The target is an HTH domain protein from Roseisalinus antarcticus.

Target sequence: MSRPERLFRLLNALRVLPKPVTAARLAIETEVSERTLYRDIESLRAGGALIDGAPGLGYALTEDSALPPQTFDRIEMEALVVGLSDVRQRGDPRLAQAADSALAKIAATLPKRLQRQILHATHMV

Starting nanobody, numbered sequentially along the chain: QVQLVESGGSLVQPGGSLRLSCAASGRISSKYITGWFRQAPGKEREFVAAIARKGSFTNYADSAKGRFTLSRDNTKNTVYLQMNSLKPDDTAVYYCAALSPTRDPGKPDNVKYWGQGTQVTVSS

Here is the predicted structure of the unmutated complex.
Amino acid sequence: MSRPERLFRLLNALRVLPKPVTAARLAIETEVSERTLYRDIESLRAGGALIDGAPGLGYALTEDSALPPQTFDRIEMEALVVGLSDVRQRGDPRLAQAADSALAKIAATLPKRLQRQILHATHMV
Amino acid sequence: QVQLVESGGSLVQPGGSLRLSCAASGRISSKYITGWFRQAPGKEREFVAAIARKGSFTNYADSAKGRFTLSRDNTKNTVYLQMNSLKPDDTAVYYCAALSPTRDPGKPDNVKYWGQGTQVTVSS
């Protein structure tokens, strides 16, 4: 499992599992050691995820945990669009709605020309 | 510079209740998890309870669950420990603690700042 895929699974586990989620439970969900899990949590925090808690206490993604505004280059945006489109196709309606919302939020941070390109590429008209 | 100030320690009878307070500077409460430890005579300091830095949840030691409730007043930067159904075994000096969100707060060596402590005595 790639590091980006692992971090996505970690965010999803934090969102869907009952709060607070233990480090042991999160390590199982992402198939890593607890030591690696603590690093992954700090990586998400450095990337702007609002994760409350500490080792030994447990963790919770806060309801105001939307990432701060990010600047992405074109290739990073294409990677996000592809990945979120894959999520939309997996048949989980909750994740599909979340992917649509995420695409809309990300697109809103871009110049209008790029917004049209991203919405067209995802077939969102 | 005072950073953590406990109050509310007292002598109470078994079955009684007591509320401890911990006032923290705004810098401490915005950066650290606030928690409580206690130390009975002849024993090591032990974790009692902590509230997550953003207040998303509270974690209690097994000895505190069901009897103690931790709450926060963000307007006063104060955390309260409500202790009900007190037992003689709860007799200890209670310490407020500031804990890094990156370290296990159940380990006293990971505590960043300690308060001075407040004595709770549960006796007939």
């Amino acid at each position: 499992m790639s590091r980006p895929e692992r971090l996505f699974r970690l965010l999803n586990a934090l969102r869907v599992l009952p709060k607070p989620v233990t480090a042991a439970r999160l390590a199982i969900e992402t198939e890593v050691s607890e030591r690696t899990l603590y690093r992954d949590i700090e990586s998400l925090r450095a990337g702007g995820a609002l994760i409350d808690g500490a080792p030994g206490l447990g963790y919770a993604l806060t309801e105001d945990s939307a990432l701060p505004p990010q600047t992405f280059d074109r290739i990073e945006m294409e990677a996000l669009v592809v990945g979120l489109s894959d999520v939309r196709q997996r048949g989980d309606p909750r994740l599909a709605q979340a992917a649509d919302s995420a695409l809309a939020k990300i697109a809103a941070t871009l110049p209008k020309r790029l917004q049209r390109q991203i919405l067209h590429a995802t077939h969102m008209v | 510079q005072v950073q953590l100030v406990e109050s509310g320690g007292s002598l109470v009878q078994p079955g009684g209740s007591l509320r401890l307070s911990c006032a923290a500077s705004g810098r401490i409460s915005s950066k650290y998890i606030t928690g409580w430890f206690r130390q009975a005579p002849g024993k090591e300091r032990e974790f009692v309870a902590a509230i997550a830095r953003k207040g998303s949840f509270t974690n209690y030691a097994d000895s505190a669950k069901g009897r103690f409730t931790l709450s926060r007043d963000n307007t006063k930067n104060t955390v309260y420990l409500q202790m009900n159904s007190l037992k003689p075994d709860d007799t200890a000096v209670y310490y407020c603690a500031a804990l890094s969100p990156t370290r296990d707060p159940g380990k006293p060596d990971n505590v960043k700042y300690w308060g001075q402590g407040t004595q709770v005595t549960v006796s007939s």

All structures here are models, and each effect on binding was computed rather than measured.

The first candidate combined A52S in CDR2 with R103K and D104L in CDR3, and computed binding fell sharply. Binder A52 had rested against target D52, D104 against target P55, and R103 had only grazed target A54 and P55. The candidate could not be placed reliably, so no new contacts explained the loss.

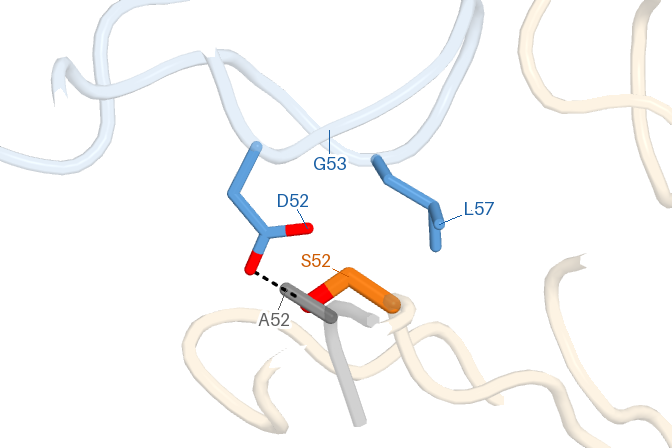
A52S near target D52, G53 and L57, with the old side chain gray, the new one orange and target residues blue. Each close-up shows one of several predicted models, with close polar atoms joined by dashes; the description keeps to bonds found in a majority of the models.

A52S and R103K were next tried alone, and computed binding again went far down, with no dependable pose. D104L was therefore not needed for the drop. Adding a hydroxyl beside target D52 and swapping one positive side chain for another looked mild, yet the starting design did not tolerate the pair.

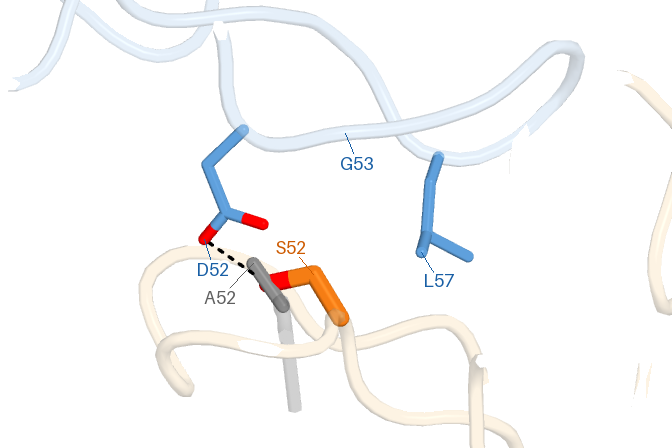
A52S beside target D52, G53 and L57.

Three CDR2 edits, R53K, G55K and N59F, lowered computed binding and left the pose uncertain. Binder R53 and G55 had hydrogen-bonded to target D52 through their backbones, while N59 had bonded to the backbone of target L57. Phenylalanine's ring cannot replace that side-chain bond, which may have contributed.

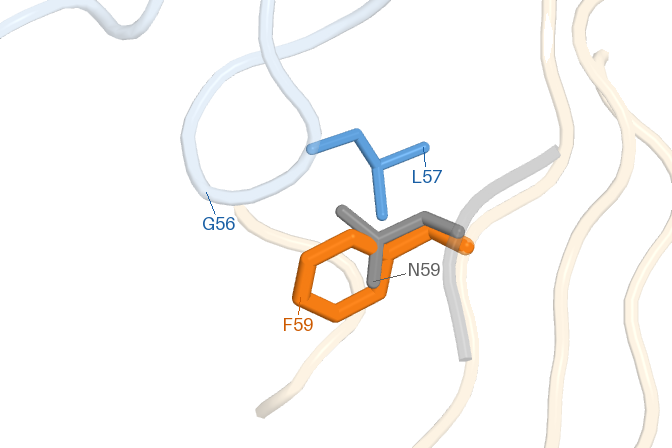
N59F with target G56 and L57.

With A52S and T102D, computed binding dropped steeply, and no trustworthy pose emerged. Binder T102 had been just within reach of target E42 and P55, so aspartate there might have been repelled by E42. However, A52S had appeared in the other steep losses too, and the edits could not be separated.

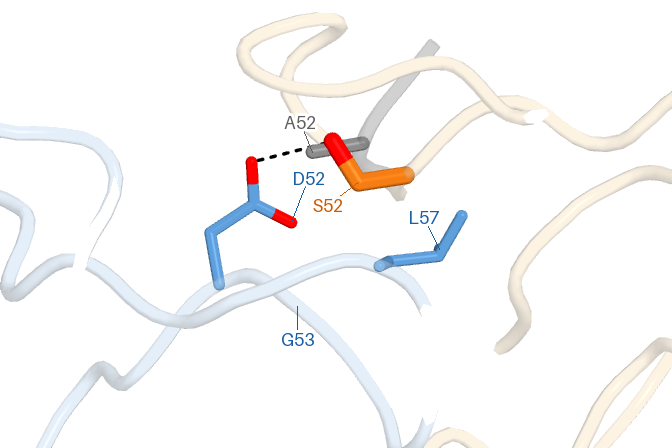
A52S and the neighboring target D52, G53 and L57.

Computed binding went up with G55Y and T102S, and this candidate became the working design. Binder Y55 kept glycine's backbone bond to target D52, lay against target D52, A60 and T62, and hydrogen-bonded to target K19 and the backbone of L61. A ring with a polar tip seemed well suited to this partly polar surface. The smaller S102 settled against target E42, while binder A50 and A52 loosened their contacts and S56 lost its backbone bond. Tyrosine was the likelier contributor, though it was not tested alone.

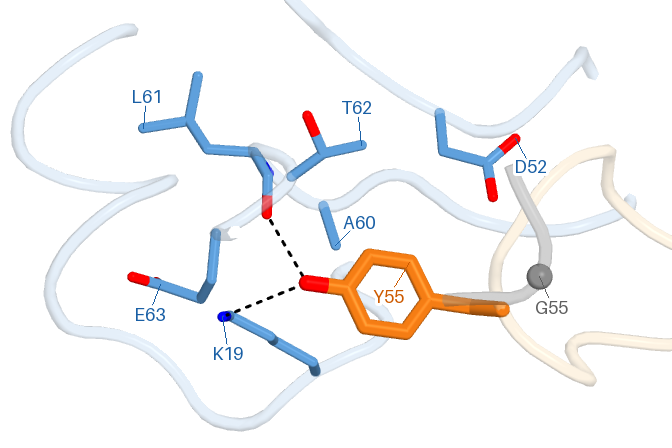
G55Y among target K19, D52, A60, L61, T62 and E63.

Y55K, S102Y and R103L together sent computed binding down. Binder K55 still met target D52 and A60 but gave up T62 and the bonds to K19 and L61. Y102 reached target R45 as well as E42, and L103 stayed as peripheral as arginine had been. Losing tyrosine's network at 55 probably outweighed the added contact.

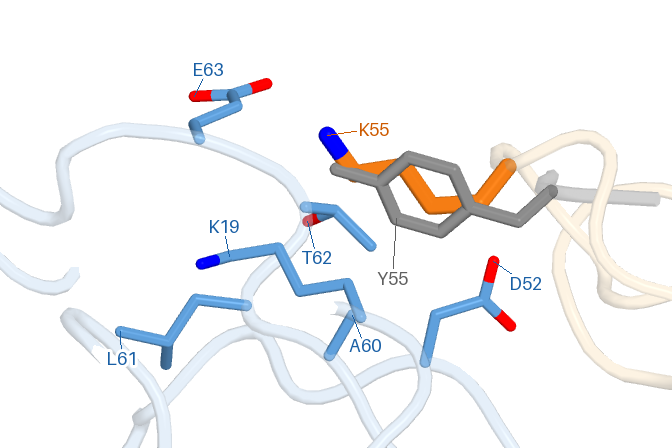
Y55K with target K19, D52, A60, L61, T62 and E63.

A large fall in computed binding followed I51T, P101R and P105F, with no convincing placement. Binder P101 had lain against target R45 and bonded to it through the backbone, whereas I51 and P105 had only skimmed the target. Arginine at 101 might have repelled R45, and removing two prolines could have reshaped CDR3.

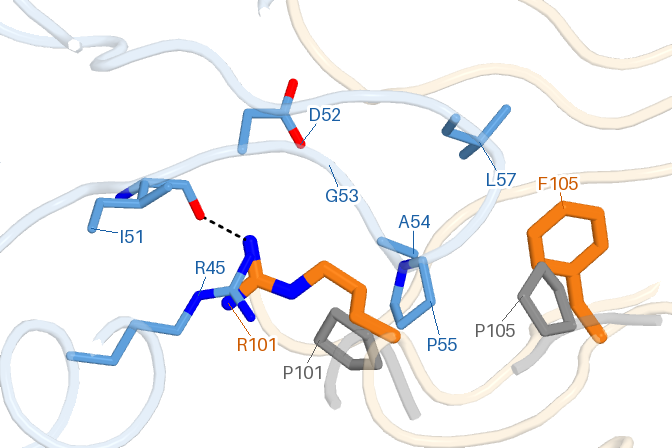
P101R and P105F near target R45, A54, P55 and L57.

For F57W, S102N and D104E, computed binding declined. Binder W57 kept phenylalanine's contacts with target K19, P20 and A60 and added G58 and Y59. N102 gained a hydrogen bond to target R45, and E104 remained marginal beside target P55. Binder Y55 lost touch with target T62 and I33 with target A54, so the larger ring may have disturbed the fit, but the contacts gave no clear cause.

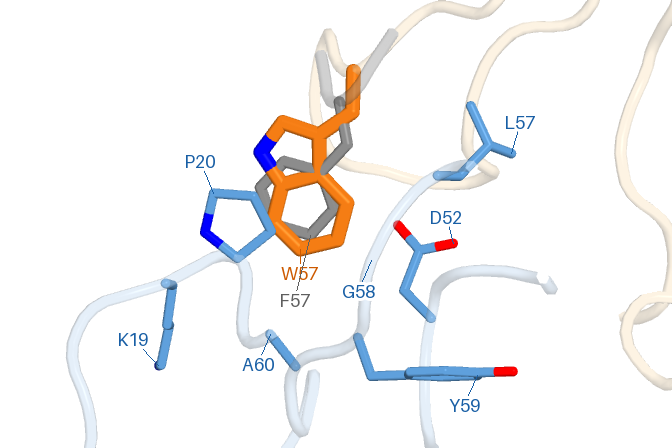
F57W beside target K19, P20, G58, Y59 and A60.

I33V in CDR1 and R53P left computed binding essentially unchanged, and neither was kept. Binder V33 held on to target L57 but no longer reached A54. Proline, lacking a backbone NH, lost the bond from binder position 53 to target D52, but also removed a positive charge near target R45. Those effects may have cancelled.

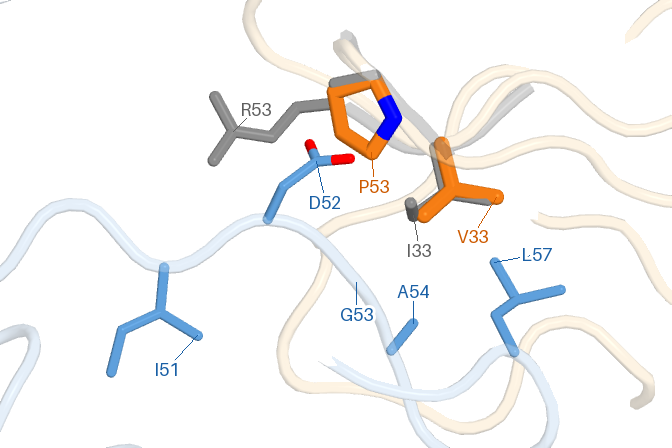
R53P and I33V near target D52, G53, A54 and L57.

A52S and R103K returned, this time with D104R, and computed binding rose, making this the working design. Binder S52 hydrogen-bonded to target D52, which alanine had by then only brushed. R104 leaned on target P55, while K103 stayed at the fringe. Binder N59 bonded to the backbone of target G56, and F57 gained target L57 and Y59, although I33 lost its contacts. Since A52S and R103K had been so costly earlier, their effect apparently depended on context, whether R104 or the inherited Y55 and S102.

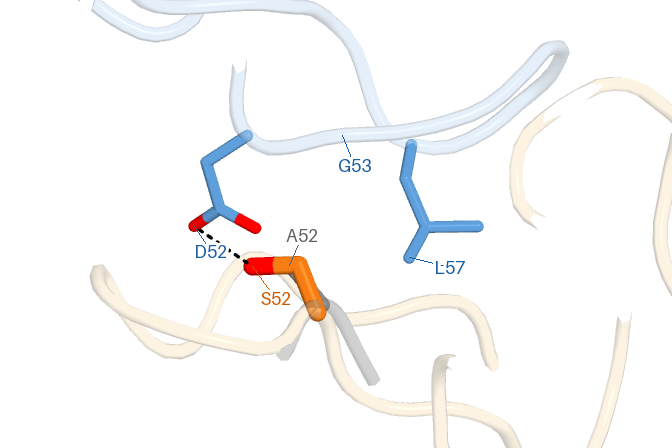
A52S alongside target D52, G53 and L57.

The candidate with K54H, S56G and P101I raised computed binding, and all three edits entered the working design. Binder H54 preserved lysine's backbone bond to target D52 and its contact with D52 and T62. G56, like serine, hardly met the target. I101 lost the backbone bond to target R45 but stayed against that residue, perhaps suiting its aliphatic stem. Binder S102 now hydrogen-bonded to target E42, and I33 regained target L57, so the benefit may have been indirect.

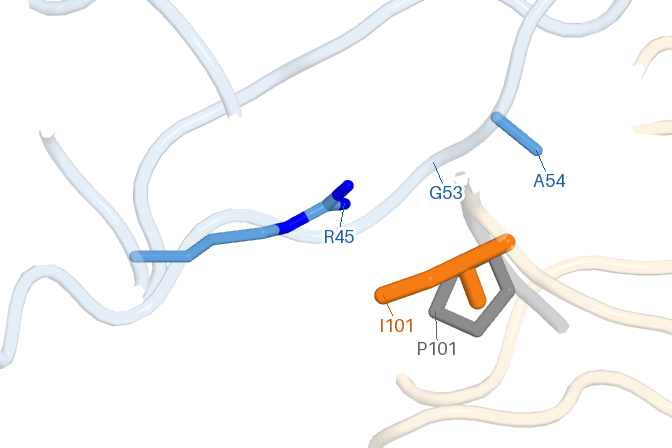
P101I with target R45, G53 and A54.

S52R and I101W drove computed binding far down, leaving no credible pose. Although arginine could in principle pair with target D52, it replaced a small serine already bonded there. Tryptophan likewise demanded much more room than isoleucine beside target R45. Crowding at either site was a plausible cause.

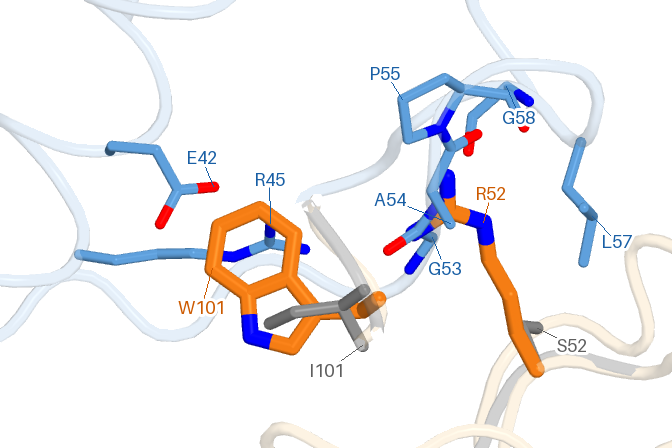
I101W and S52R laid onto the earlier design's pose, near target E42, R45, G53, A54, P55 and L57.

Computed binding went down with I51L, S102D and R104E. Binder D102 formed a salt bridge with target R45, but traded serine's hydrogen bond to target E42 for a close approach of like charges. L51 and E104 made only glancing contact with target L57 and P55, respectively, like their predecessors. Repulsion from E42 or the charge reversal at 104 could have outweighed the bridge.

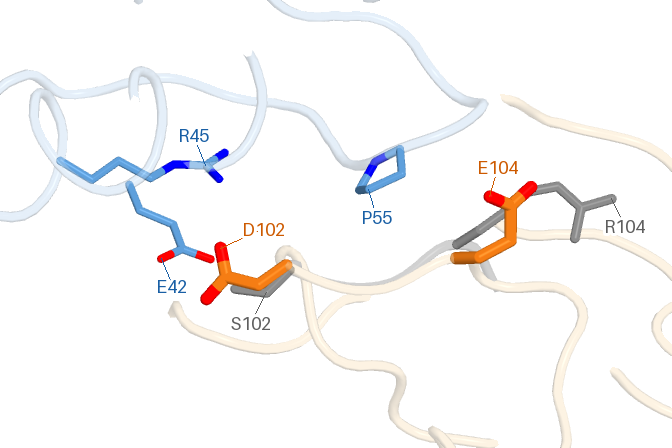
S102D and R104E near target E42, R45 and P55.

T58G and R104V also reduced computed binding. Binder T58 had skimmed target G56 and L57, and glycine skimmed only L57. Position 104 stayed in faint contact with target P55. These small differences did not explain the loss, though a floppier CDR2 or the missing positive charge might have.

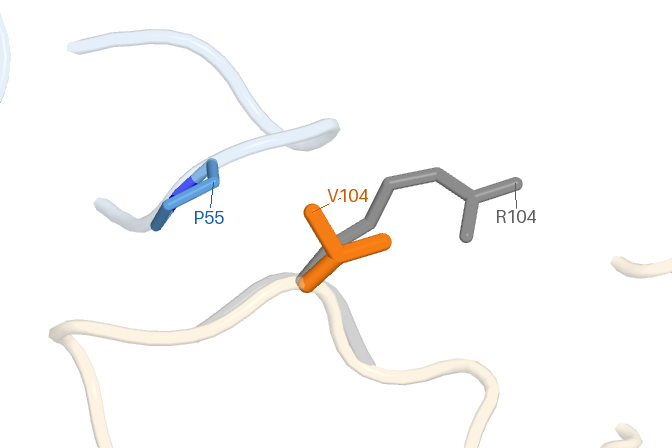
R104V next to target P55.

R53G, R104E and P105L produced a drop in computed binding. Binder G53 retained the backbone bond to target D52, and L105 touched target G56 in addition to L57. However, E104 had no lasting contact, and binder F57 and N59 both came away from target L57. The bulkier leucine may have displaced them, though the other edits could also have mattered.

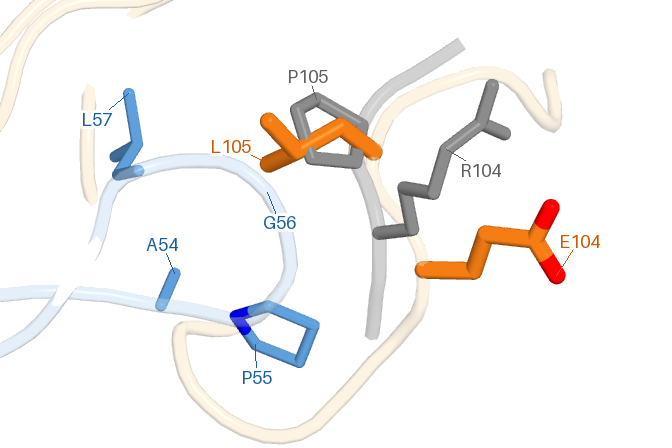
P105L and R104E near target A54, P55, G56 and L57.

The best design overall carried A52S, K54H, G55Y, S56G, P101I, T102S, R103K and D104R. Its computed binding was far above the start, with moderate confidence in the modelled interface.

Final sequence: QVQLVESGGSLVQPGGSLRLSCAASGRISSKYITGWFRQAPGKEREFVAAISRHYGFTNYADSAKGRFTLSRDNTKNTVYLQMNSLKPDDTAVYYCAALSISKRPGKPDNVKYWGQGTQVTVSS

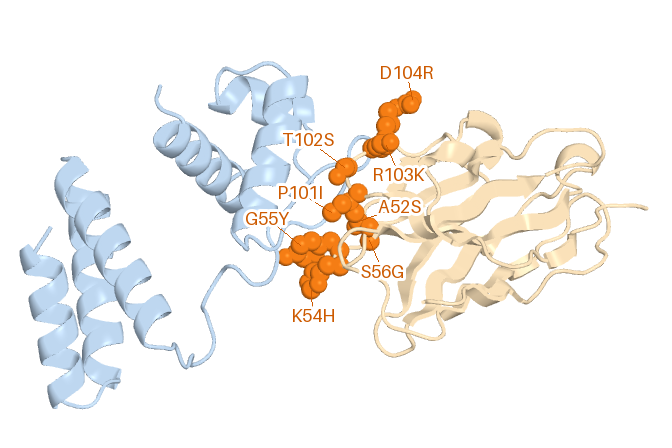
The final complex, with the target pale blue, the binder pale orange and side chains that differ from the start as orange spheres.

The predictions favored a CDR2 built around target D52, with backbone hydrogen bonds from binder positions 53 to 55 and, in the later context only, serine at 52. They favored tyrosine at binder 55 to reach target K19, A60, L61 and T62, and phenylalanine at 57 against target K19, P20, L57 and A60. Binder I33, N59 and P105 completed the cover over target L57, with asparagine also bonding to the target backbone. In CDR3, they favored isoleucine at 101 against target R45, a small neutral serine at 102 for target E42, and arginine at 104 despite its light contact.

Computed binding went down in candidates with arginine at binder 52, lysine at 55, tryptophan at 57, arginine or tryptophan at 101, aspartate or larger residues at 102, glutamate at 104, or bulky replacements at 59 or 105. Because edits always came in groups, these are choices to treat cautiously rather than individually established penalties.